# Tuning a minibinder against a DUF985 protein

The target, a DUF985 domain-containing protein from Actinomycetota: MTPEEAVELLDLAELPVEGGHWGQSWRSAEASAIYYLLRAPEFSGLHRLAHLEIYAYHAGAPLRMLLLHPDGEVREPVLGLDLAAGQRPQVAVEPGVWQASAPQGEWSLVGTVVVPPYTDDVVEFAKADDLVPRYPSHEDQIRRFARF

The starting design, a 66-residue minibinder: QYRMTVEQLMKALPEYIEQFEKNEAKIKAAGGRNRRLDAKSEEIAHRISQTLKMLKLAIEMEEEQQ

Co-folded model of the target and the binder:
């Protein structure tokens, strides 16, 4: 499967500023789900949700993630299939955790499920200058992934 | 730096509005009973709202630089 095939067959739409391609695959009172395709050098910029988001690996390169927890903990899981290398095909991002991600290769296709469903009032975008003091050993990563 | 600018975000809004209008026309042609088309309009509306939040942040940051 190529990224061009995924865009066509899954009916994904381009994100003109954010980069990447996405499409909603499910929406109900309980949850919403999307497909999300990233091609290097595209990335998902630092943001957080008030709702739970579960990532699932689908295809392509592993997805490298940066997670900044409210208690100051930083985690860098890799979403992928190489279990022996410590990759996992699912990663849960708890409400309030700052998240960013990028393909660890040419492209990655993932799905995410948001519980309760995604709405326009649950997302917050990061300013780098607000986050760096809270996670001082990760300044370079924060500035690389912050859109603001 | 991969920062989003006011100019980029202002250019994206008409593209999303056009996508919304096209999908609403499909709903009207289908008689308003297509669950998939209804979900698509909600999806696009969320993207418009998210873009407006980003635009507010971008404006604030550009004003702080003055």
């Amino acid at each position: 499967m190529t990224p061009e095939e995924a865009v066509e067959l899954l009916d994904l739409a381009e994100l003109p500023v954010e980069g990447g391609h996405w499409g909603q695959s499910w929406r109900s009172a309980e949850a919403s789900a999307i497909y999300y395709l990233l091609r290097a050098p595209e990335f998902s910029g630092l943001h957080r949700l008030a709702h739970l988001e579960i990532y699932a690996y689908h295809a392509g390169a592993p997805l490298r993630m940066l997670l900044l927890h409210p208690d100051g903990e930083v985690r860098e899981p890799v979403l992928g299939l190489d279990l022996a290398a410590g990759q996992r095909p699912q990663v849960a991002v708890e409400p309030g955790v700052w998240q960013a991600s990028a393909p660890q290769g040419e492209w990655s296709l993932v799905g995410t499920v948001v519980v309760p469903p995604y709405t326009d009032d649950v997302v917050e975008f990061a300013k780098a200058d607000d986050l760096v003091p809270r996670y001082p050993s990760h300044e370079d990563q924060i500035r690389r992934f912050a859109r603001f | 730096q991969y920062r989003m600018t006011v100019e980029q975000l202002m250019k994206a809004l008409p593209e999303y509005i056009e996508q919304f209008e096209k999908n609403e026309a499909k709903i009207k042609a289908a008689g308003g009973r297509n669950r998939r088309l209804d979900a698509k309009s909600e999806e696009i509306a969320h993207r418009i709202s998210q873009t407006l939040k980003m635009l507010k942040l971008a404006i604030e940051m550009e004003e702080e630089q003055q």

The binder's second helix initially lay across the target's strand residues W22, Q24, R27 and F125 and reached D120 and K127. Its N-terminal loop ran alongside the target's R147 and F148, while its first helix touched the target loop carrying P16 and V17.

All structures and outcomes here were computed from models of the binding interface, not measured. Each trial mutated the reference, meaning the best design up to that point.

## 1. Y2F + E43A + L57N

This variant came out behind the starting design in the prediction. It also docked differently: binder Y2 had touched the target's F43 and R147, whereas F2 lay against R48, L49, A50, G96 and E124. Binder E43 had packed against target W22 and Q24, and L57 against target F125 and F148, but neither replacement kept a steady contact. Weakening both ends of the helix's footprint may have let it move.

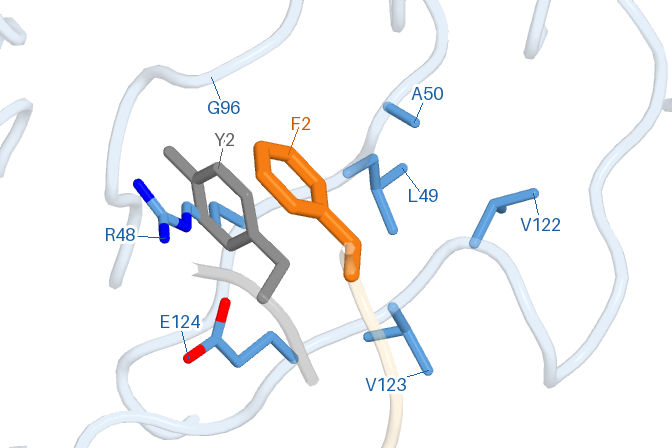
Y2F near target R48, L49, A50 and E124, with the old binder laid onto the new pose, the old side chain gray, the new one orange and target residues blue. Throughout, dashed lines are the polar contacts of just the one model drawn; the description keeps to bonds found in a majority of the models.

## 2. S49G

The predicted effect was positive, and S49G was carried forward. Serine, in the second helix, had hydrogen-bonded to the target's D120, which glycine only grazed. Further along, binder E43 gained a salt bridge to target R27, E42 packed against that same arginine, and I44 met target W22. Removing the side chain perhaps let the helix settle more comfortably, outweighing the lost bond.

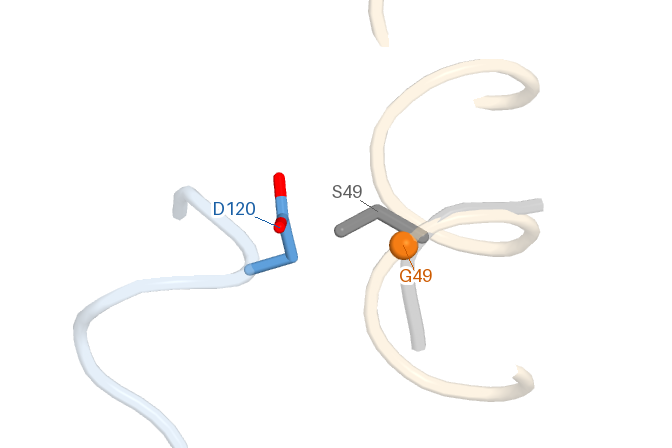
S49G beside target D120.

## 3. M4F + L57Y + A58P

Predicted affinity was far lower, and no reliable pose emerged. In the reference, binder M4, L57 and A58 all bordered the target's F148. Two aromatic rings might have crowded that shared patch, and proline tends to disrupt a helix, but the three effects could not be separated.

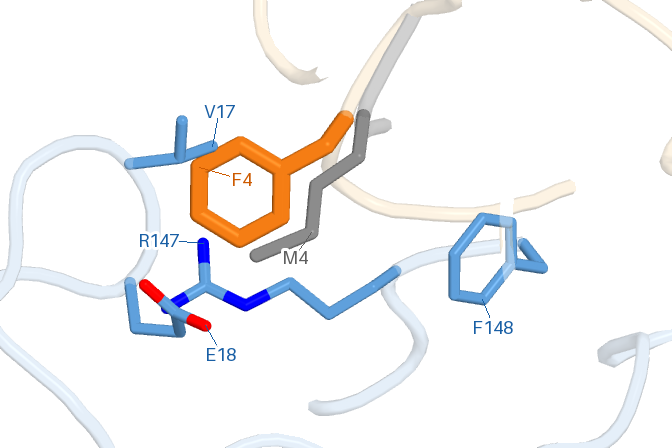
M4F with target V17, E18, R147 and F148, the variant laid onto the earlier design's pose.

## 4. Y2N + M4L + M61V

Together these were predicted to strengthen binding, and all three entered the reference. In the binder's opening loop, N2 kept tyrosine's contact with target F43 and added hydrogen bonds to the R144 backbone and to R147. L4 no longer reached target E18 but preserved methionine's packing against V17, R147 and F148, along with the backbone pairing to R147.

On the second helix, V61 still touched target K127 but not F148, which binder A58 now packed against. Binder E60 gained a salt bridge to target K127, while Y16 and I44 lost contacts. Better anchoring of the loop was a plausible explanation, though no mutation was tested alone.

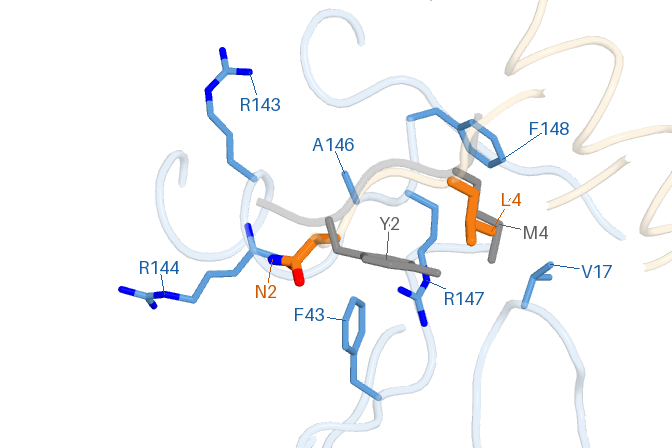
M4L and Y2N among target V17, F43, R144, R147 and F148.

## 5. L4V + L9D + K40T

The variant was expected to be a much weaker binder. The model could not place it with confidence. Binder L4 and L9 had both packed against the target's V17, and K40 had formed a salt bridge with its D11. Shortening one leucine, replacing the other with a charged residue and removing the lysine's charge could each have contributed.

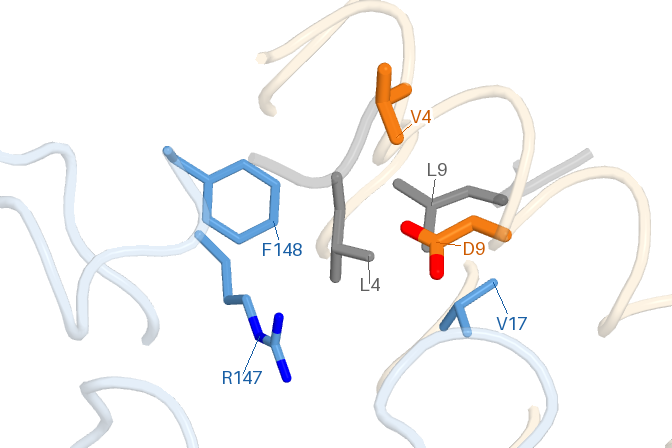
L4V and L9D near target V17, R147 and F148, the variant laid onto the earlier design's pose.

## 6. A39R + H46T + R47T

These second-helix mutations came out ahead in the prediction and were kept. Binder A39 had reached the target's Q24 through a backbone hydrogen bond, and arginine now packed against it. H46 had hydrogen-bonded to target R27 and D120, whereas the smaller T46 rested against W22 and Y118. T47 only brushed target L15 and W22, giving up arginine's packing on the tryptophan.

Binder R36 gained a salt bridge to target D11, and K40 bonded to that residue's backbone. Binder E42 traded its salt bridge with target R27 for a hydrogen bond to Q24. The smaller side chains may have let the helix reseat, although the gain belonged to the trio as a whole.

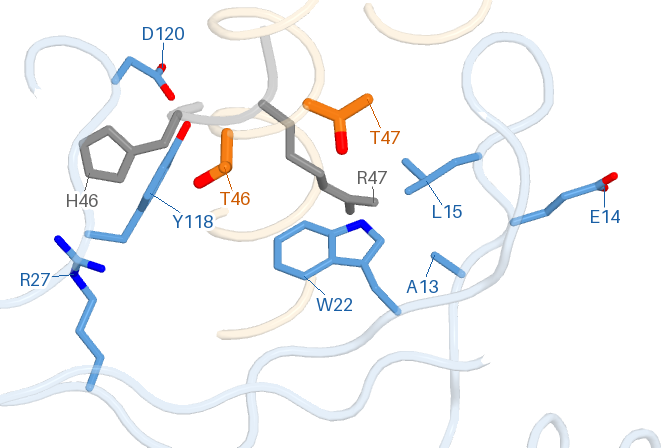
H46T and R47T near target L15, W22, R27, Y118 and D120.

## 7. R3Q

Predicted affinity was about the same, so arginine stayed. Binder R3 had packed against the target's R147 and F148, and glutamine touched only R147. Neither the positive charge nor the extra contact seemed important at this loop position.

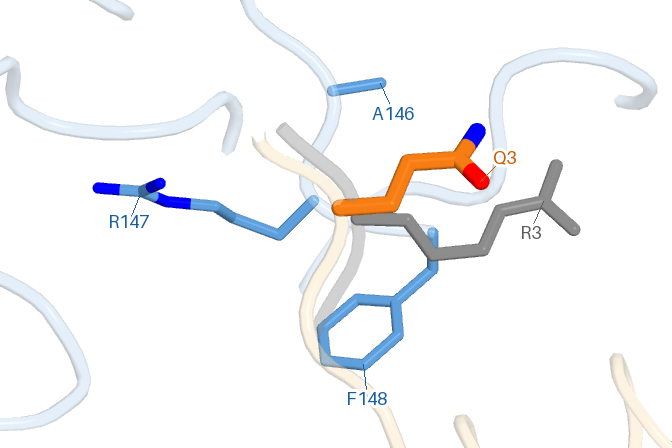
R3Q beside target A146, R147 and F148.

## 8. K40W + Q50H + K53Y

This set was predicted to weaken binding and was dropped. Binder W40 kept lysine's hydrogen bond to the target's D11 backbone. H50 still hydrogen-bonded to target Y118 and touched F125, but lost glutamine's packing against Y118.

The clearest change was at binder position 53. Lysine had bonded to the backbone of target D120 and V123, while tyrosine simply lay against E124 and F125. A flexible chain ending in an amine suits backbone carbonyls, so that loss probably mattered, though binder N2, E42 and T46 also lost contacts.

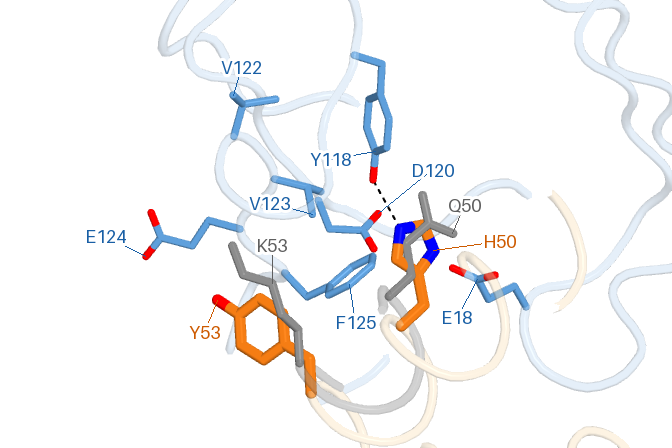
Q50H and K53Y near target Y118, D120, V123, E124 and F125.

## 9. A58M

The predicted effect was strongly negative, and alanine was retained. Both side chains packed against the target's F148. With methionine present, however, binder L4 lost its own contact with that ring, and N2 lost its backbone hydrogen bond to target R147. The longer side chain apparently intruded where the binder's helix and loop converged.

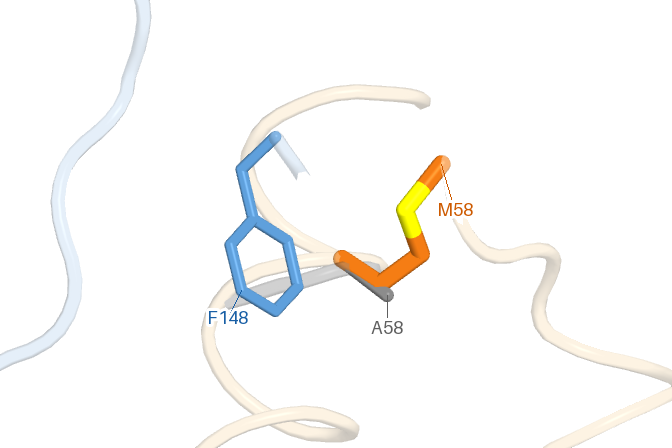
A58M against target F148.

## 10. I44L

The leucine variant was expected to be a stronger binder and became the reference. Neither side chain held a steady contact with the target, so the interface offered no explanation. Leucine generally suits a helix better than the beta-branched isoleucine, which may have helped the binder's own fold.

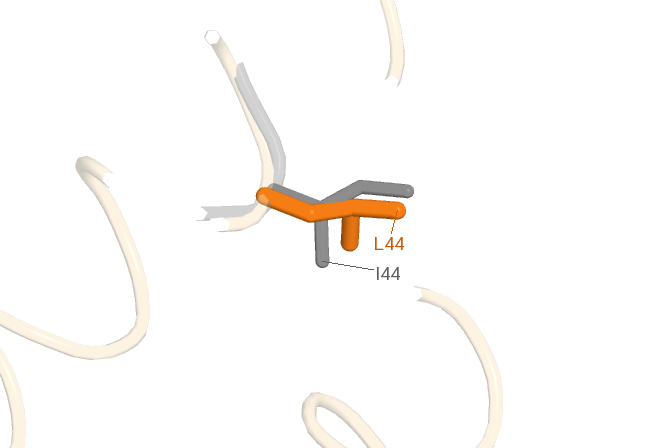
I44L, with no target residue close enough to be drawn.

## 11. E15M

The prediction was essentially unchanged, and glutamate remained. This first-helix position had touched the target's P16 in the starting design, but now neither glutamate nor methionine engaged the target consistently. The new hydrophobic side chain evidently found nothing useful to cover.

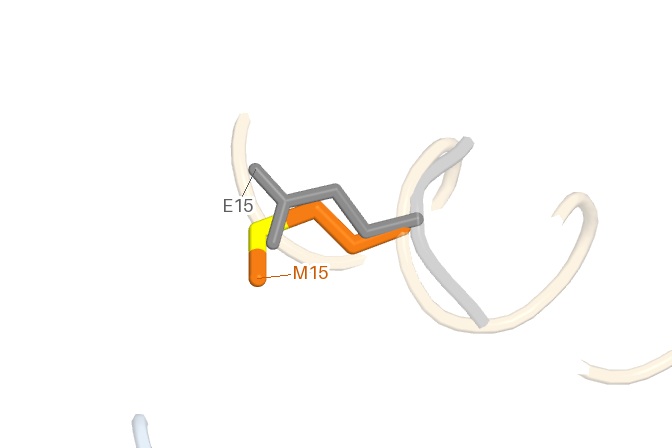
E15M, with no target residue near enough to show.

## 12. K22A

This mutation came out level in the prediction and was not adopted. Binder position 22, also in the first helix, had no lasting target contact as either residue. Binder R39 stopped packing against target Q24, at no apparent cost.

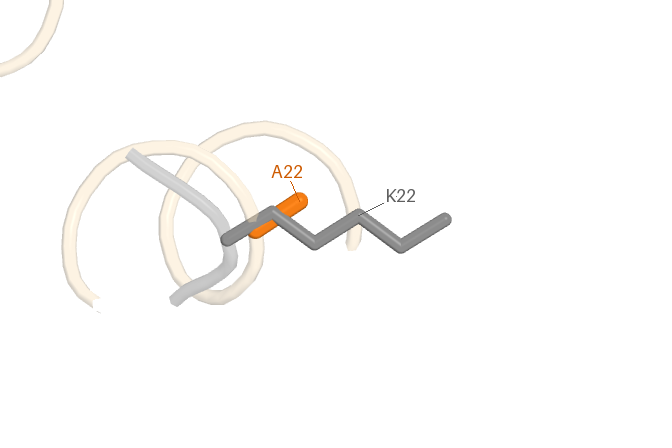
K22A, with no target residue in drawing range.

## 13. N2Q + E43V + T47I

Predicted affinity fell far below that of the reference. Binder Q2 still contacted the target's F43 and R147 but lost asparagine's hydrogen bond to the R144 backbone. V43 packed against target W22, G23 and Q24 but could not reproduce glutamate's bond to the Q24 backbone. I47 pressed against target L15 and W22, which threonine had only skimmed, and binder R39 again lost its packing on target Q24.

The added hydrophobic contact apparently could not repay two lost hydrogen bonds, or the isoleucine may itself have been too bulky.

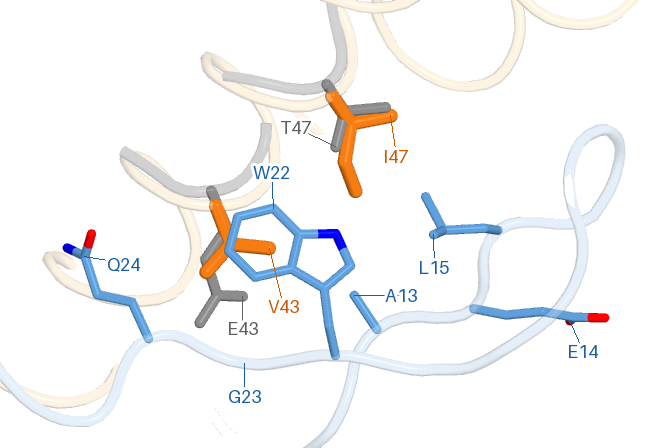
E43V and T47I near target L15, W22, G23 and Q24.

## 14. K11E + R33K + A45S

The predicted effect was neutral, leaving the reference in place. Binder positions 11, in the first helix, and 33, in a loop, made no steady target contact before or after. Serine at position 45 was as marginal a neighbor of target D120 as alanine had been. Binder R39 exchanged its packing on target Q24 for a hydrogen bond to the S25 backbone.

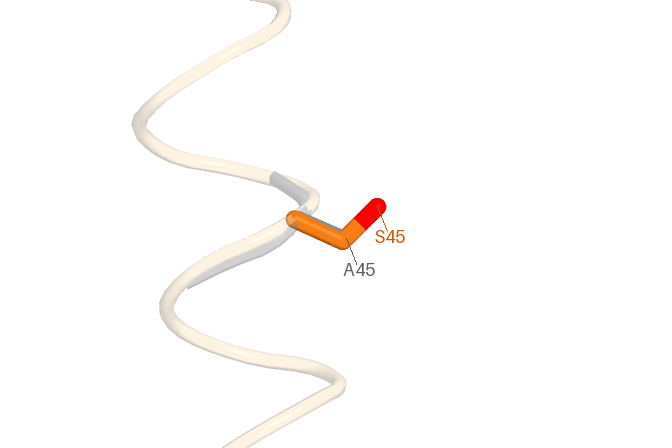
A45S, with no target residue close enough to appear.

## 15. R39H

Histidine was predicted to weaken binding and was not kept. Binder R39 had packed against the target's Q24 and hydrogen-bonded to its backbone, whereas H39 made no steady contact. The shorter, stiffer side chain probably could not reach the strand.

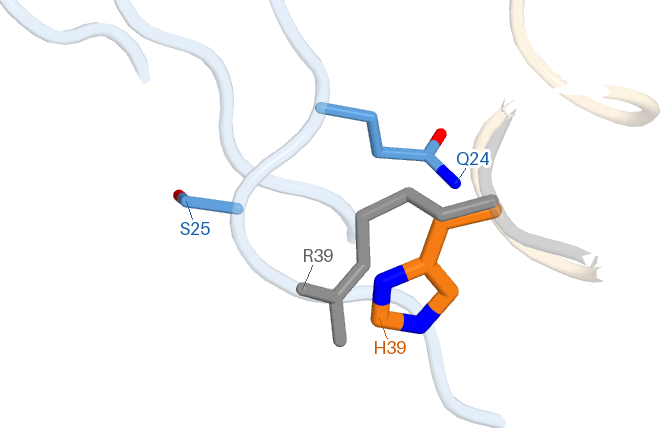
R39H beside target Q24 and S25.

## 16. A58L

This variant came out behind in the prediction, though less severely than A58M. Leucine packed against the target's F148 just as alanine had, and binder L57 even gained a contact with target A126. The contacts did not explain the decline, but two larger side chains faring worse suggested limited room here.

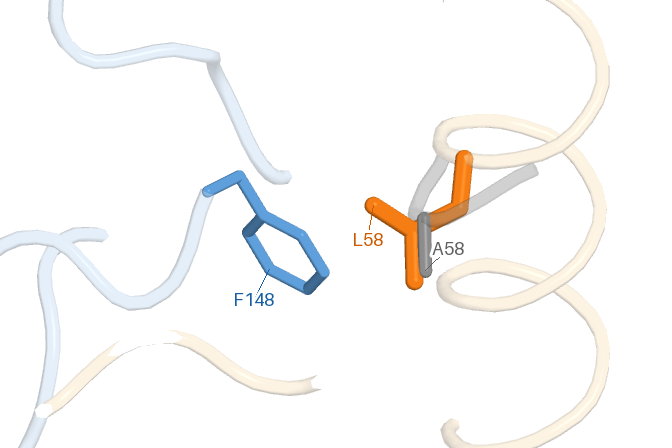
A58L against target F148.

## What this target wants from a binder

The best design was the one from trial 10, carrying Y2N + M4L + A39R + I44L + H46T + R47T + S49G + M61V. It was expected to be a much stronger binder than the starting design, and its interface was modelled with confidence.

Its sequence: QNRLTVEQLMKALPEYIEQFEKNEAKIKAAGGRNRRLDRKSEELATTIGQTLKMLKLAIEVEEEQQ

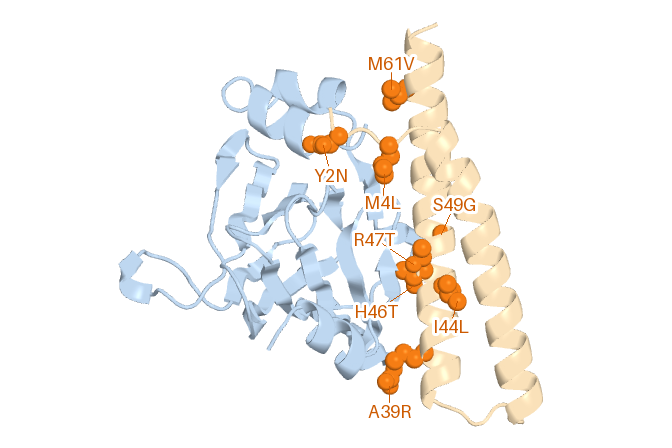
The final complex, with the target pale blue, the binder pale orange and side chains that differ from the start as orange spheres.

The predictions favored a hydrophobic cluster around the target's F125 and F148, supplied by binder L4, M54, L57 and a small A58. They also favored polar side chains able to reach the target's backbone: binder N2 to R144, R39 and E43 to Q24, and K53 to D120 and V123. Of those, only R39 was tested alone. Binder Q50 bonded to target Y118, while salt bridges secured the edges, from binder R36 to target D11 and from binder E60 and E64 to target K127.

Along the middle of the second helix, the models preferred glycine at position 49 and leucine at 44, and threonines at 46 and 47 belonged to a favorable combination. They argued against enlarging position 58 or putting histidine at 39. Combinations that replaced backbone-bonding side chains with hydrophobic ones, introduced a helical proline or stripped away hydrophobic packing also fared poorly.